# A minibinder for a DUF982 domain-containing protein

The target is a DUF982 domain-containing protein from Rhizobiaceae.

Target sequence: MDPGRWDTPVTFEEDDRGGFRTITSAEEAARALLKRWPVDDGEEFWEAQRVCLAVMQGERPAEDSRSAFLKAAAEAGVFIRDQ

Starting binder sequence: SLEEVVRELEREARELRALIRAVEAEPGLDPRDAYRWLVRFRAQIHLLGEYGPRAISVPEVRETARRLRRVIAEAAQ

A model of the two together, with the target as the first chain:
């Protein structure tokens, strides 16, 4: 079982082409933050990276990474679509 | 092998953490950006080791290491 999997998915607008992506885990959130995130700074951006790493390492509950990702998305102006 | 590369990168992360701790110990120096980049580096190593090069490539992880070294050097000034 992946310890970083969330009970509730997050769907967000991924890039300037308007595509949406649905993620369900700390690993997927980390990949989004680390590869093509629209900003390269911000308190929540850096905090979300720290939380995702801790979750992937089994040191924090998976839901913490979901919460941290949502805060980083709000900070970066990334649109989150309701389920 | 991928396992050898990951072990090498993990060793490098430990060495760079020690350098950041040295910066943190000096009054008037600010290691905040260096710690942020270290977390990013470690997260990338984790993705590479657990999910393979499709999740993140070795060159991308090595580029983060190079950026981190520059950030540490800047923080030590």
């Amino acid at each position: 079982m992946d310890p970083g999997r969330w009970d509730t998915p997050v769907t967000f607008e991924e890039d300037d082409r308007g595509g949406f992506r649905t993620i369900t885990s700390a690993e997927e959130a980390a990949r989004a933050l680390l590869k093509r995130w629209p900003v390269d700074d911000g308190e929540e951006f850096w905090e979300a990276q720290r939380v995702c790493l801790a979750v992937m390492q089994g040191e924090r509950p998976a839901e913490d990474s979901r919460s941290a990702f949502l805060k980083a998305a709000a900070e970066a102006g990334v649109f989150i679509r309701d389920q | 092998s991928l396992e050898e590369v990951v072990r090498e990168l993990e060793r490098e992360a430990r060495e760079l953490r020690a350098l950041i701790r040295a910066v943190e110990a000096e009054p008037g120096l600010d290691p905040r950006d260096a710690y942020r980049w270290l977390v990013r580096f470690r997260a990338q190593i984790h993705l590479l080791g657990e999910y393979g090069p499709r999740a993140i490539s070795v060159p991308e992880v090595r580029e983060t290491a190079r950026r981190l070294r520059r950030v540490i050097a800047e923080a030590a000034q």

All structures and binding outcomes described here are computed, not measured.

## Helix 2 and the adjoining loop

When p.Tyr51Asn is introduced into the starting binder, our first baseline, predicted binding declines sharply. Tyr51, in the binder's helix 2, lies against target Glu27, whereas the asparagine design has no reliably modelled position on the target. A short amide probably cannot replace the broad surface of the ring. Tyr51 stays.

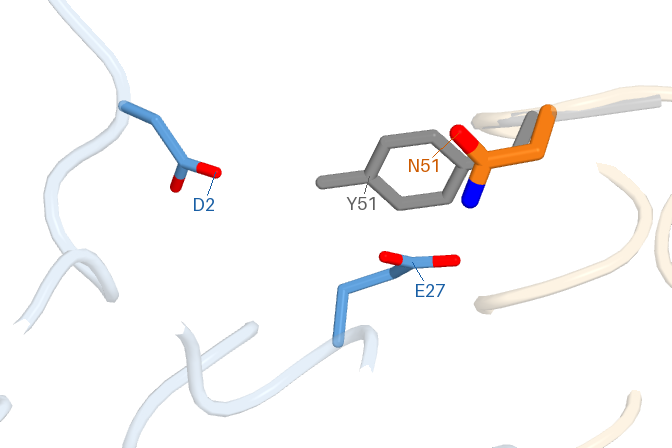
The p.Tyr51Asn design is overlaid on the baseline pose, with the old side chain gray, the new one orange, and target Asp2 and Glu27 blue. In every panel, a dashed line is a polar contact in that particular model; the discussion ignores those that don't recur across predictions.

Computationally, the binder carrying p.Arg40Glu binds much less favorably than the baseline. Arg40, also in helix 2, rests against target Leu34, Trp46 and Gln49, and hydrogen bonds to Gln49 and the Leu34 backbone. With glutamate, no convincing complex emerges. Arginine combines a long packing surface with hydrogen bond donors at its tip, and the shorter, acidic residue likely fills neither role.

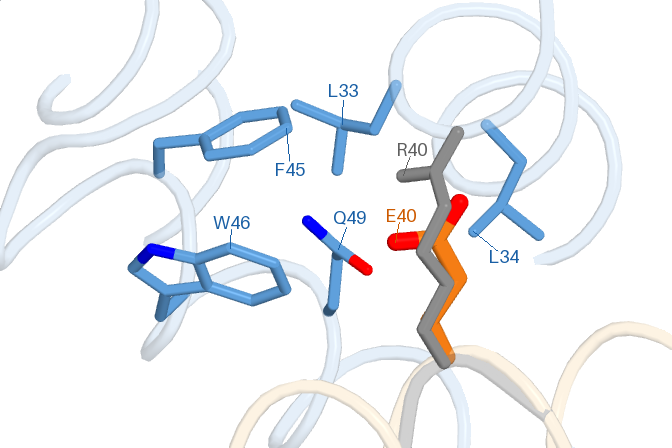
The p.Arg40Glu design is overlaid on the baseline pose beside target Leu33, Leu34, Phe45, Trp46 and Gln49.

The change under evaluation is p.Arg54Phe, and the resulting design is predicted to bind about as tightly as the baseline. In the loop after helix 2, either side chain only grazes target Lys35, which may explain the indifference. Binder Ala43 and Leu47 gain contact with target Leu34 to no evident benefit, and the change is not kept.

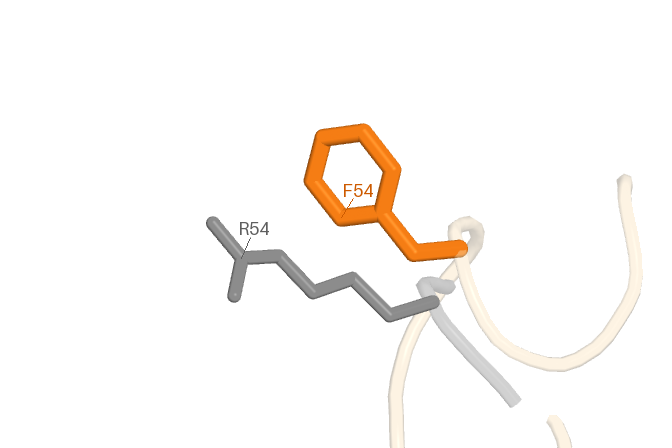
The p.Arg54Phe site is shown, with no target residue near enough to draw.

On helix 2, p.Val39Phe in the binder weakens predicted binding. Val39 sits against target Arg50, and the phenylalanine design cannot be placed with confidence. Although aromatic rings can stack on arginine, this site may lack the room or geometry for that arrangement. Valine remains.

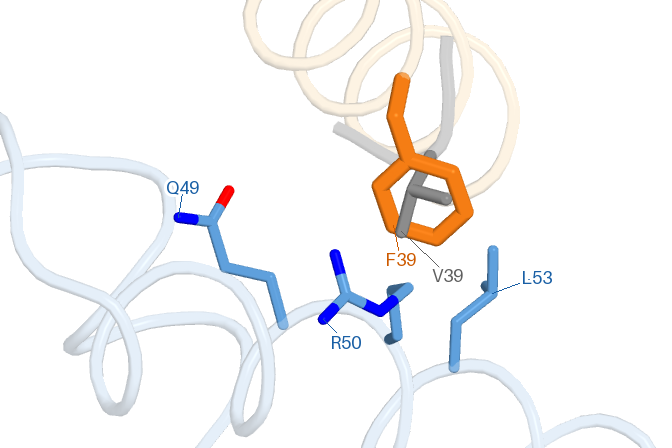
The p.Val39Phe change appears with target Gln49, Arg50 and Leu53.

The change p.Arg42Trp is strongly unfavorable for modelled binding. Arg42 of helix 2 leans on target Leu53, while tryptophan leaves the docking uncertain. A hydrophobic neighbor does not necessarily call for a larger hydrophobic residue: a flexible chain can probably settle against this leucine where a rigid indole cannot. The baseline stands.

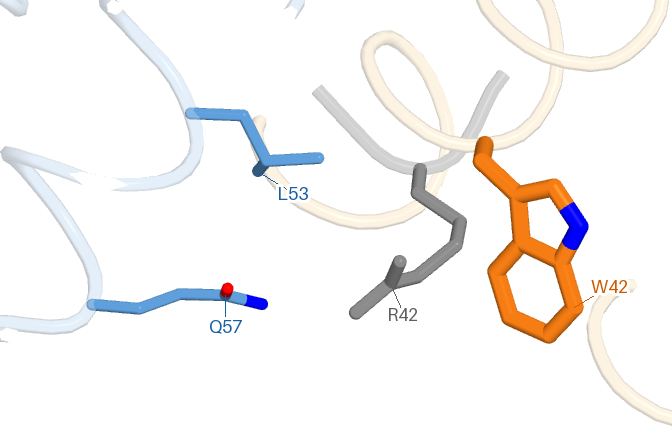
The p.Arg42Trp change is shown beside target Leu53 and Gln57.

When p.Val39Glu is introduced into the baseline, predicted binding holds steady. One might expect a salt bridge with target Arg50, but glutamate gives up valine's contact there and merely brushes target Leu53. Meanwhile, binder Ala43 meets target Leu34, and binder Gln44 hydrogen bonds to that leucine's backbone. These gains may offset the loss, and the change is not adopted.

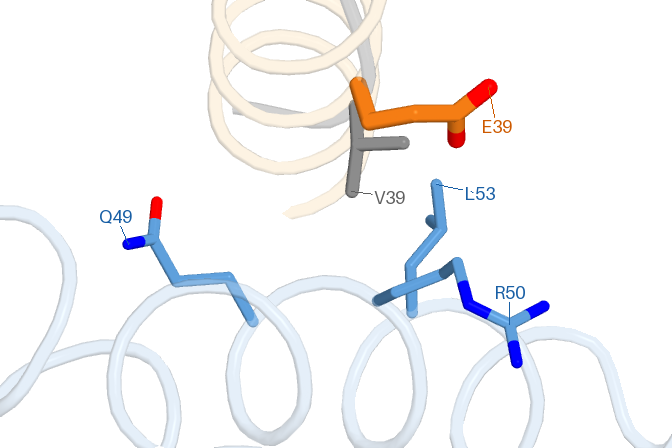
Target Gln49, Arg50 and Leu53 are drawn around p.Val39Glu.

In the computation, the binder carrying p.Arg40Ile compares very unfavorably with the baseline. No dependable complex replaces the one in which arginine engages target Leu34, Trp46 and Gln49. Isoleucine offers hydrocarbon surface but is short, branched and without side-chain donors, suggesting that hydrophobicity alone is insufficient here. Arg40 is retained.

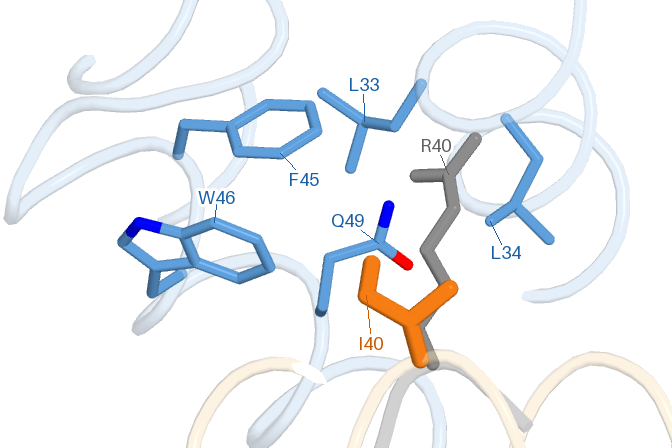
The p.Arg40Ile change is shown with target Leu33, Leu34, Phe45, Trp46 and Gln49.

## The charged residues along helix 2

Next to be evaluated is p.Glu50Lys, and the result is a tighter predicted binder than the baseline. Binder Glu50 has no consistent partner on the target, whereas Lys50 forms a salt bridge with target Glu27. Reversing the charge plausibly turns repulsion into attraction. Elsewhere, binder Arg42 gains a hydrogen bond to target Gln57, and binder Leu47 loses contact with target Met56. This design becomes the baseline.

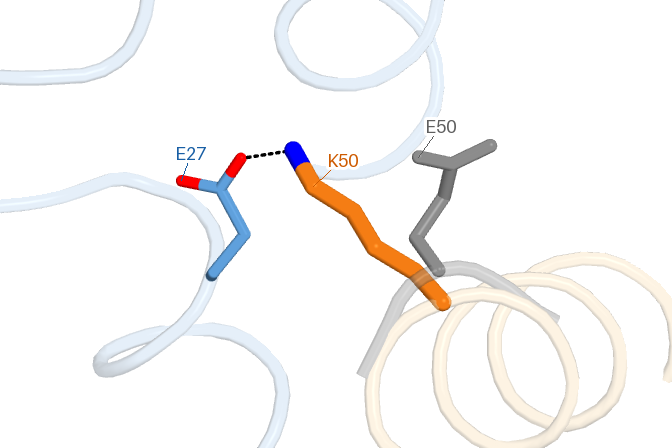
The p.Glu50Lys change is drawn with target Glu27.

Earlier in helix 2, p.Arg36Trp in the binder greatly weakens predicted binding. In this baseline Arg36 lies against target Trp46, and in the starting complex it also forms salt bridges with target Asp41 and Glu43. The tryptophan design has no well-defined placement. A bulky, neutral ring is probably a poor match for this acidic neighborhood, and the change is dropped.

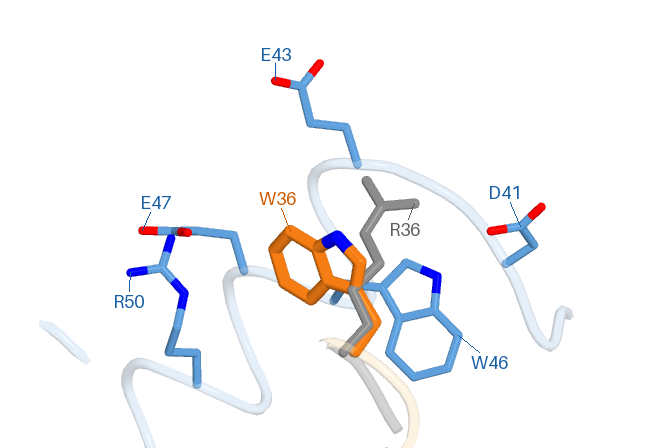
The p.Arg36Trp change appears among target Asp41, Glu43, Trp46, Glu47 and Arg50.

The change p.Arg40Lys is predicted to be highly unfavorable for binding. Lysine preserves the charge, yet yields no trustworthy complex. Taken with the glutamate and isoleucine results, this suggests that the site formed by target Leu34, Trp46 and Gln49 depends on arginine's reach and its flat, hydrogen-bonding guanidinium group. Arg40 stays.

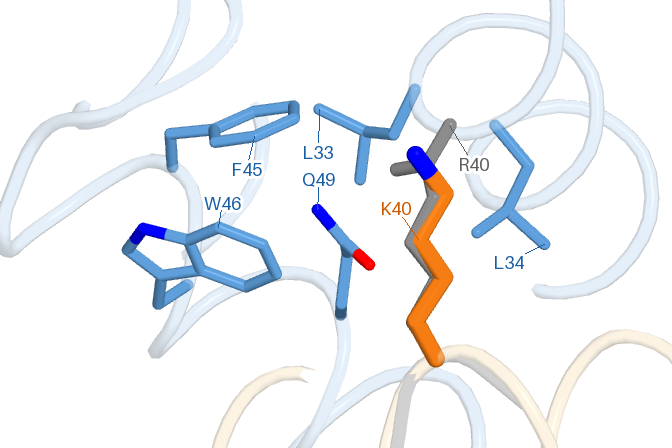
Target Leu33, Leu34, Phe45, Trp46 and Gln49 are shown around p.Arg40Lys.

## The hydrophobic center and its flanks

When p.Ala43Val is introduced into the baseline, predicted binding improves greatly. Both residues touch target Leu53 from the middle of helix 2. Binder Arg40 loses its hydrogen bond to target Gln49, and binder Leu47 its contact with target Ala30, so the contacts alone do not explain the gain. Valine's additional methyl groups may fill the hydrophobic space more completely. Val43 joins Lys50 in the baseline.

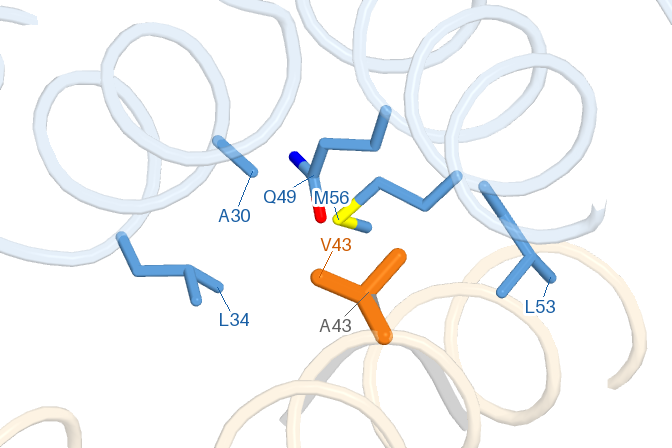
The p.Ala43Val change is shown with target Ala30, Leu34, Gln49, Leu53 and Met56.

Computationally, the binder carrying p.Arg32Val binds far less favorably than this baseline. Arg32, early in helix 2, forms a salt bridge with target Glu43, while the short, uncharged valine finds no lasting partner. A backbone hydrogen bond appears between binder Ala55 and target Lys35, but apparently cannot make up for the lost charge pair. Arg32 is kept.

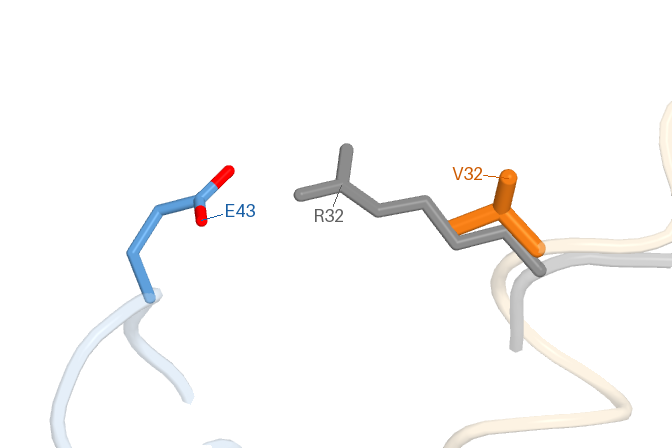
The p.Arg32Val change is drawn with target Glu43.

Here it is p.Val43Trp that is evaluated, and the design is predicted to be a much looser binder than the baseline. Valine fits against target Leu53, whereas tryptophan gives no credible bound arrangement. The series of alanine, valine and tryptophan suggests a space of limited size, which alanine underfills and tryptophan overcrowds. Val43 remains.

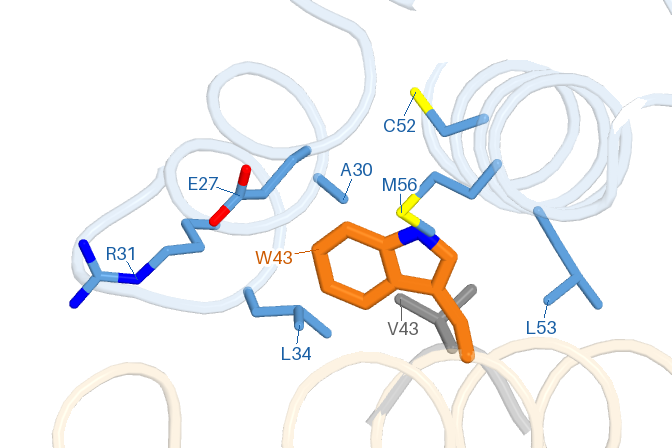
The p.Val43Trp design is overlaid on the baseline pose with target Glu27, Ala30, Arg31, Leu34, Cys52, Leu53 and Met56.

A swap of charge for hydrocarbon, p.Arg36Ile in the binder severely weakens modelled binding. Here Arg36 pairs with target Asp41 and Glu43 and rests on Trp46. With isoleucine, the binder shifts and this position meets target Met56 instead. Binder Arg32, Trp37 and Arg42 also part from target Glu43, Trp46 and Gln57, respectively. Arg36 therefore seems to help hold the helix in register, and it is retained.

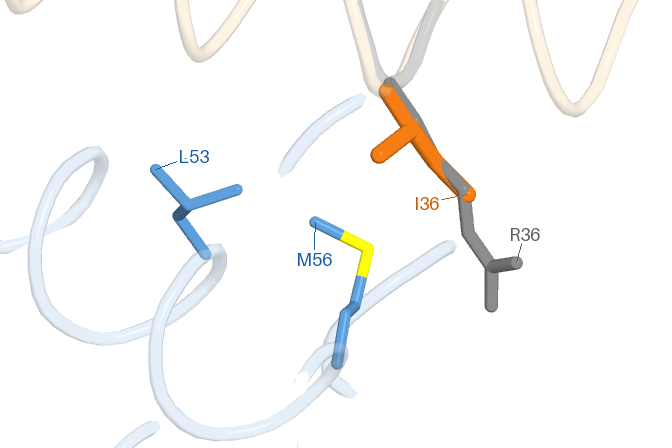
For p.Arg36Ile, the baseline binder is overlaid on the new pose beside target Leu53 and Met56.

The change p.Gln44Phe is very unfavorable for predicted binding. Both side chains contact target Leu34 from helix 2, but with phenylalanine the binder moves and its Arg32 loses the salt bridge to target Glu43. Accommodating the ring may displace the helix, so that a locally sensible hydrophobic pairing carries a distant cost. Gln44 stays.

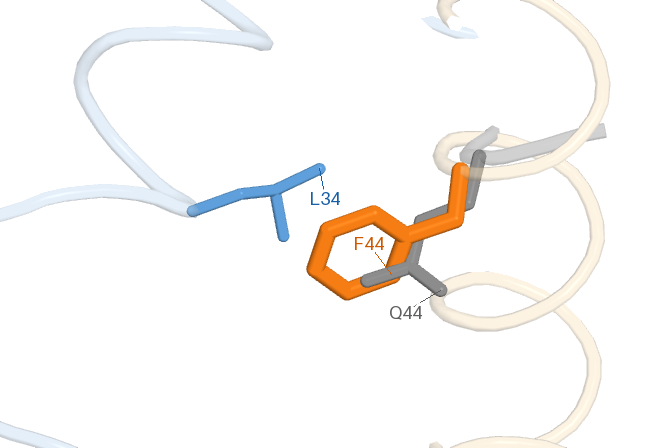
The p.Gln44Phe change is shown next to target Leu34.

When p.Val39Tyr is introduced into the baseline, predicted binding declines. Valine now touches target Gln49 and Arg50, while tyrosine keeps only the Arg50 contact. Since phenylalanine also fares worse and glutamate is tolerated, aromatic bulk is a likelier cause than polarity. The change is set aside.

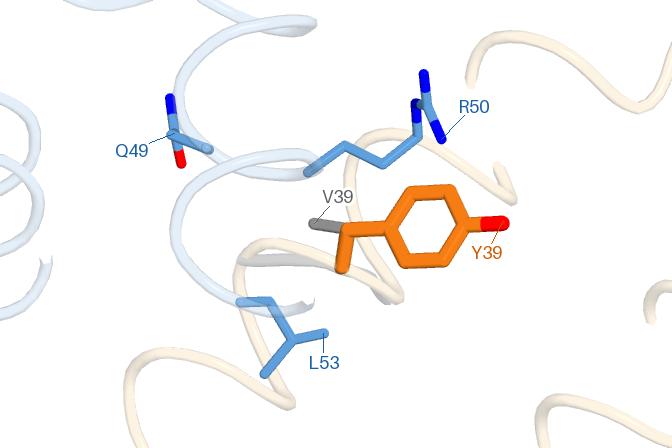
The p.Val39Tyr change appears beside target Gln49, Arg50 and Leu53.

Computationally, the binder carrying p.Arg42Lys binds more favorably than the baseline. Lysine keeps the contact with target Leu53 but lacks arginine's hydrogen bond to target Gln57, and binder Val39 now also reaches Leu53. A slimmer, flexible side chain may allow closer packing around this leucine, consistent with the poor result for tryptophan. The change is carried forward.

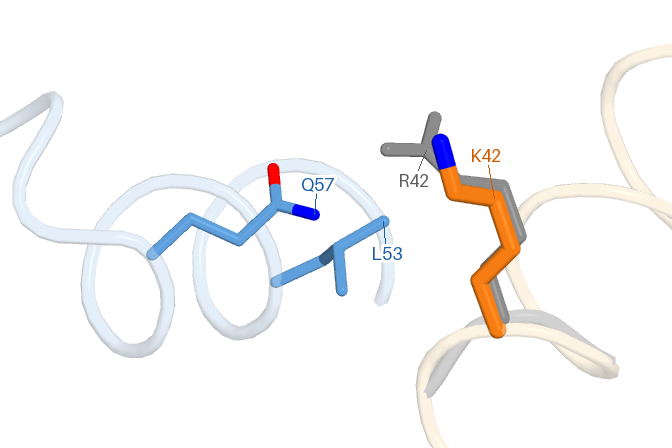
The p.Arg42Lys change is drawn with target Leu53 and Gln57.

## The interface as a whole

The best design combines p.Arg42Lys, p.Ala43Val and p.Glu50Lys. Its interface is confidently modelled, and it is predicted to bind far better than the starting binder.

Final binder sequence: SLEEVVRELEREARELRALIRAVEAEPGLDPRDAYRWLVRFKVQIHLLGKYGPRAISVPEVRETARRLRRVIAEAAQ

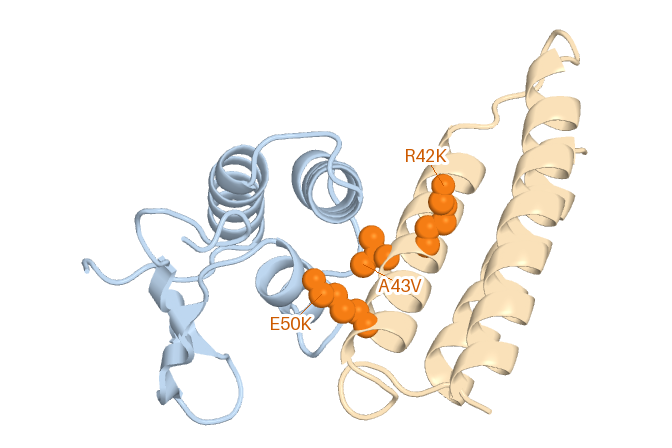
The final complex is shown with the target pale blue, the binder pale orange, and the changed side chains Lys42, Val43 and Lys50 as orange spheres.

The predictions favor a helix with a compact hydrophobic center and positive charge toward both ends. At the center, binder position 43 suits valine, which in the final complex contacts target Leu34, Leu53 and Met56, and position 42 suits a slender lysine. At one end, binder Arg32 and Arg36 pair with target Glu43, while Arg36 and Trp37 lie against target Trp46. At the other, binder Lys50 pairs with target Glu27, which also supports the ring of binder Tyr51. Binder position 40 favors arginine specifically, packed against target Leu34 and Trp46 and hydrogen bonded to Gln49.

The predictions disfavor aromatic bulk at binder positions 39, 42, 43 and 44, hydrophobic replacements for Arg32 or Arg36, asparagine in place of Tyr51, and every tested substitute for Arg40, even lysine. Glutamate at position 39 and phenylalanine at loop position 54 are tolerated but offer no predicted advantage.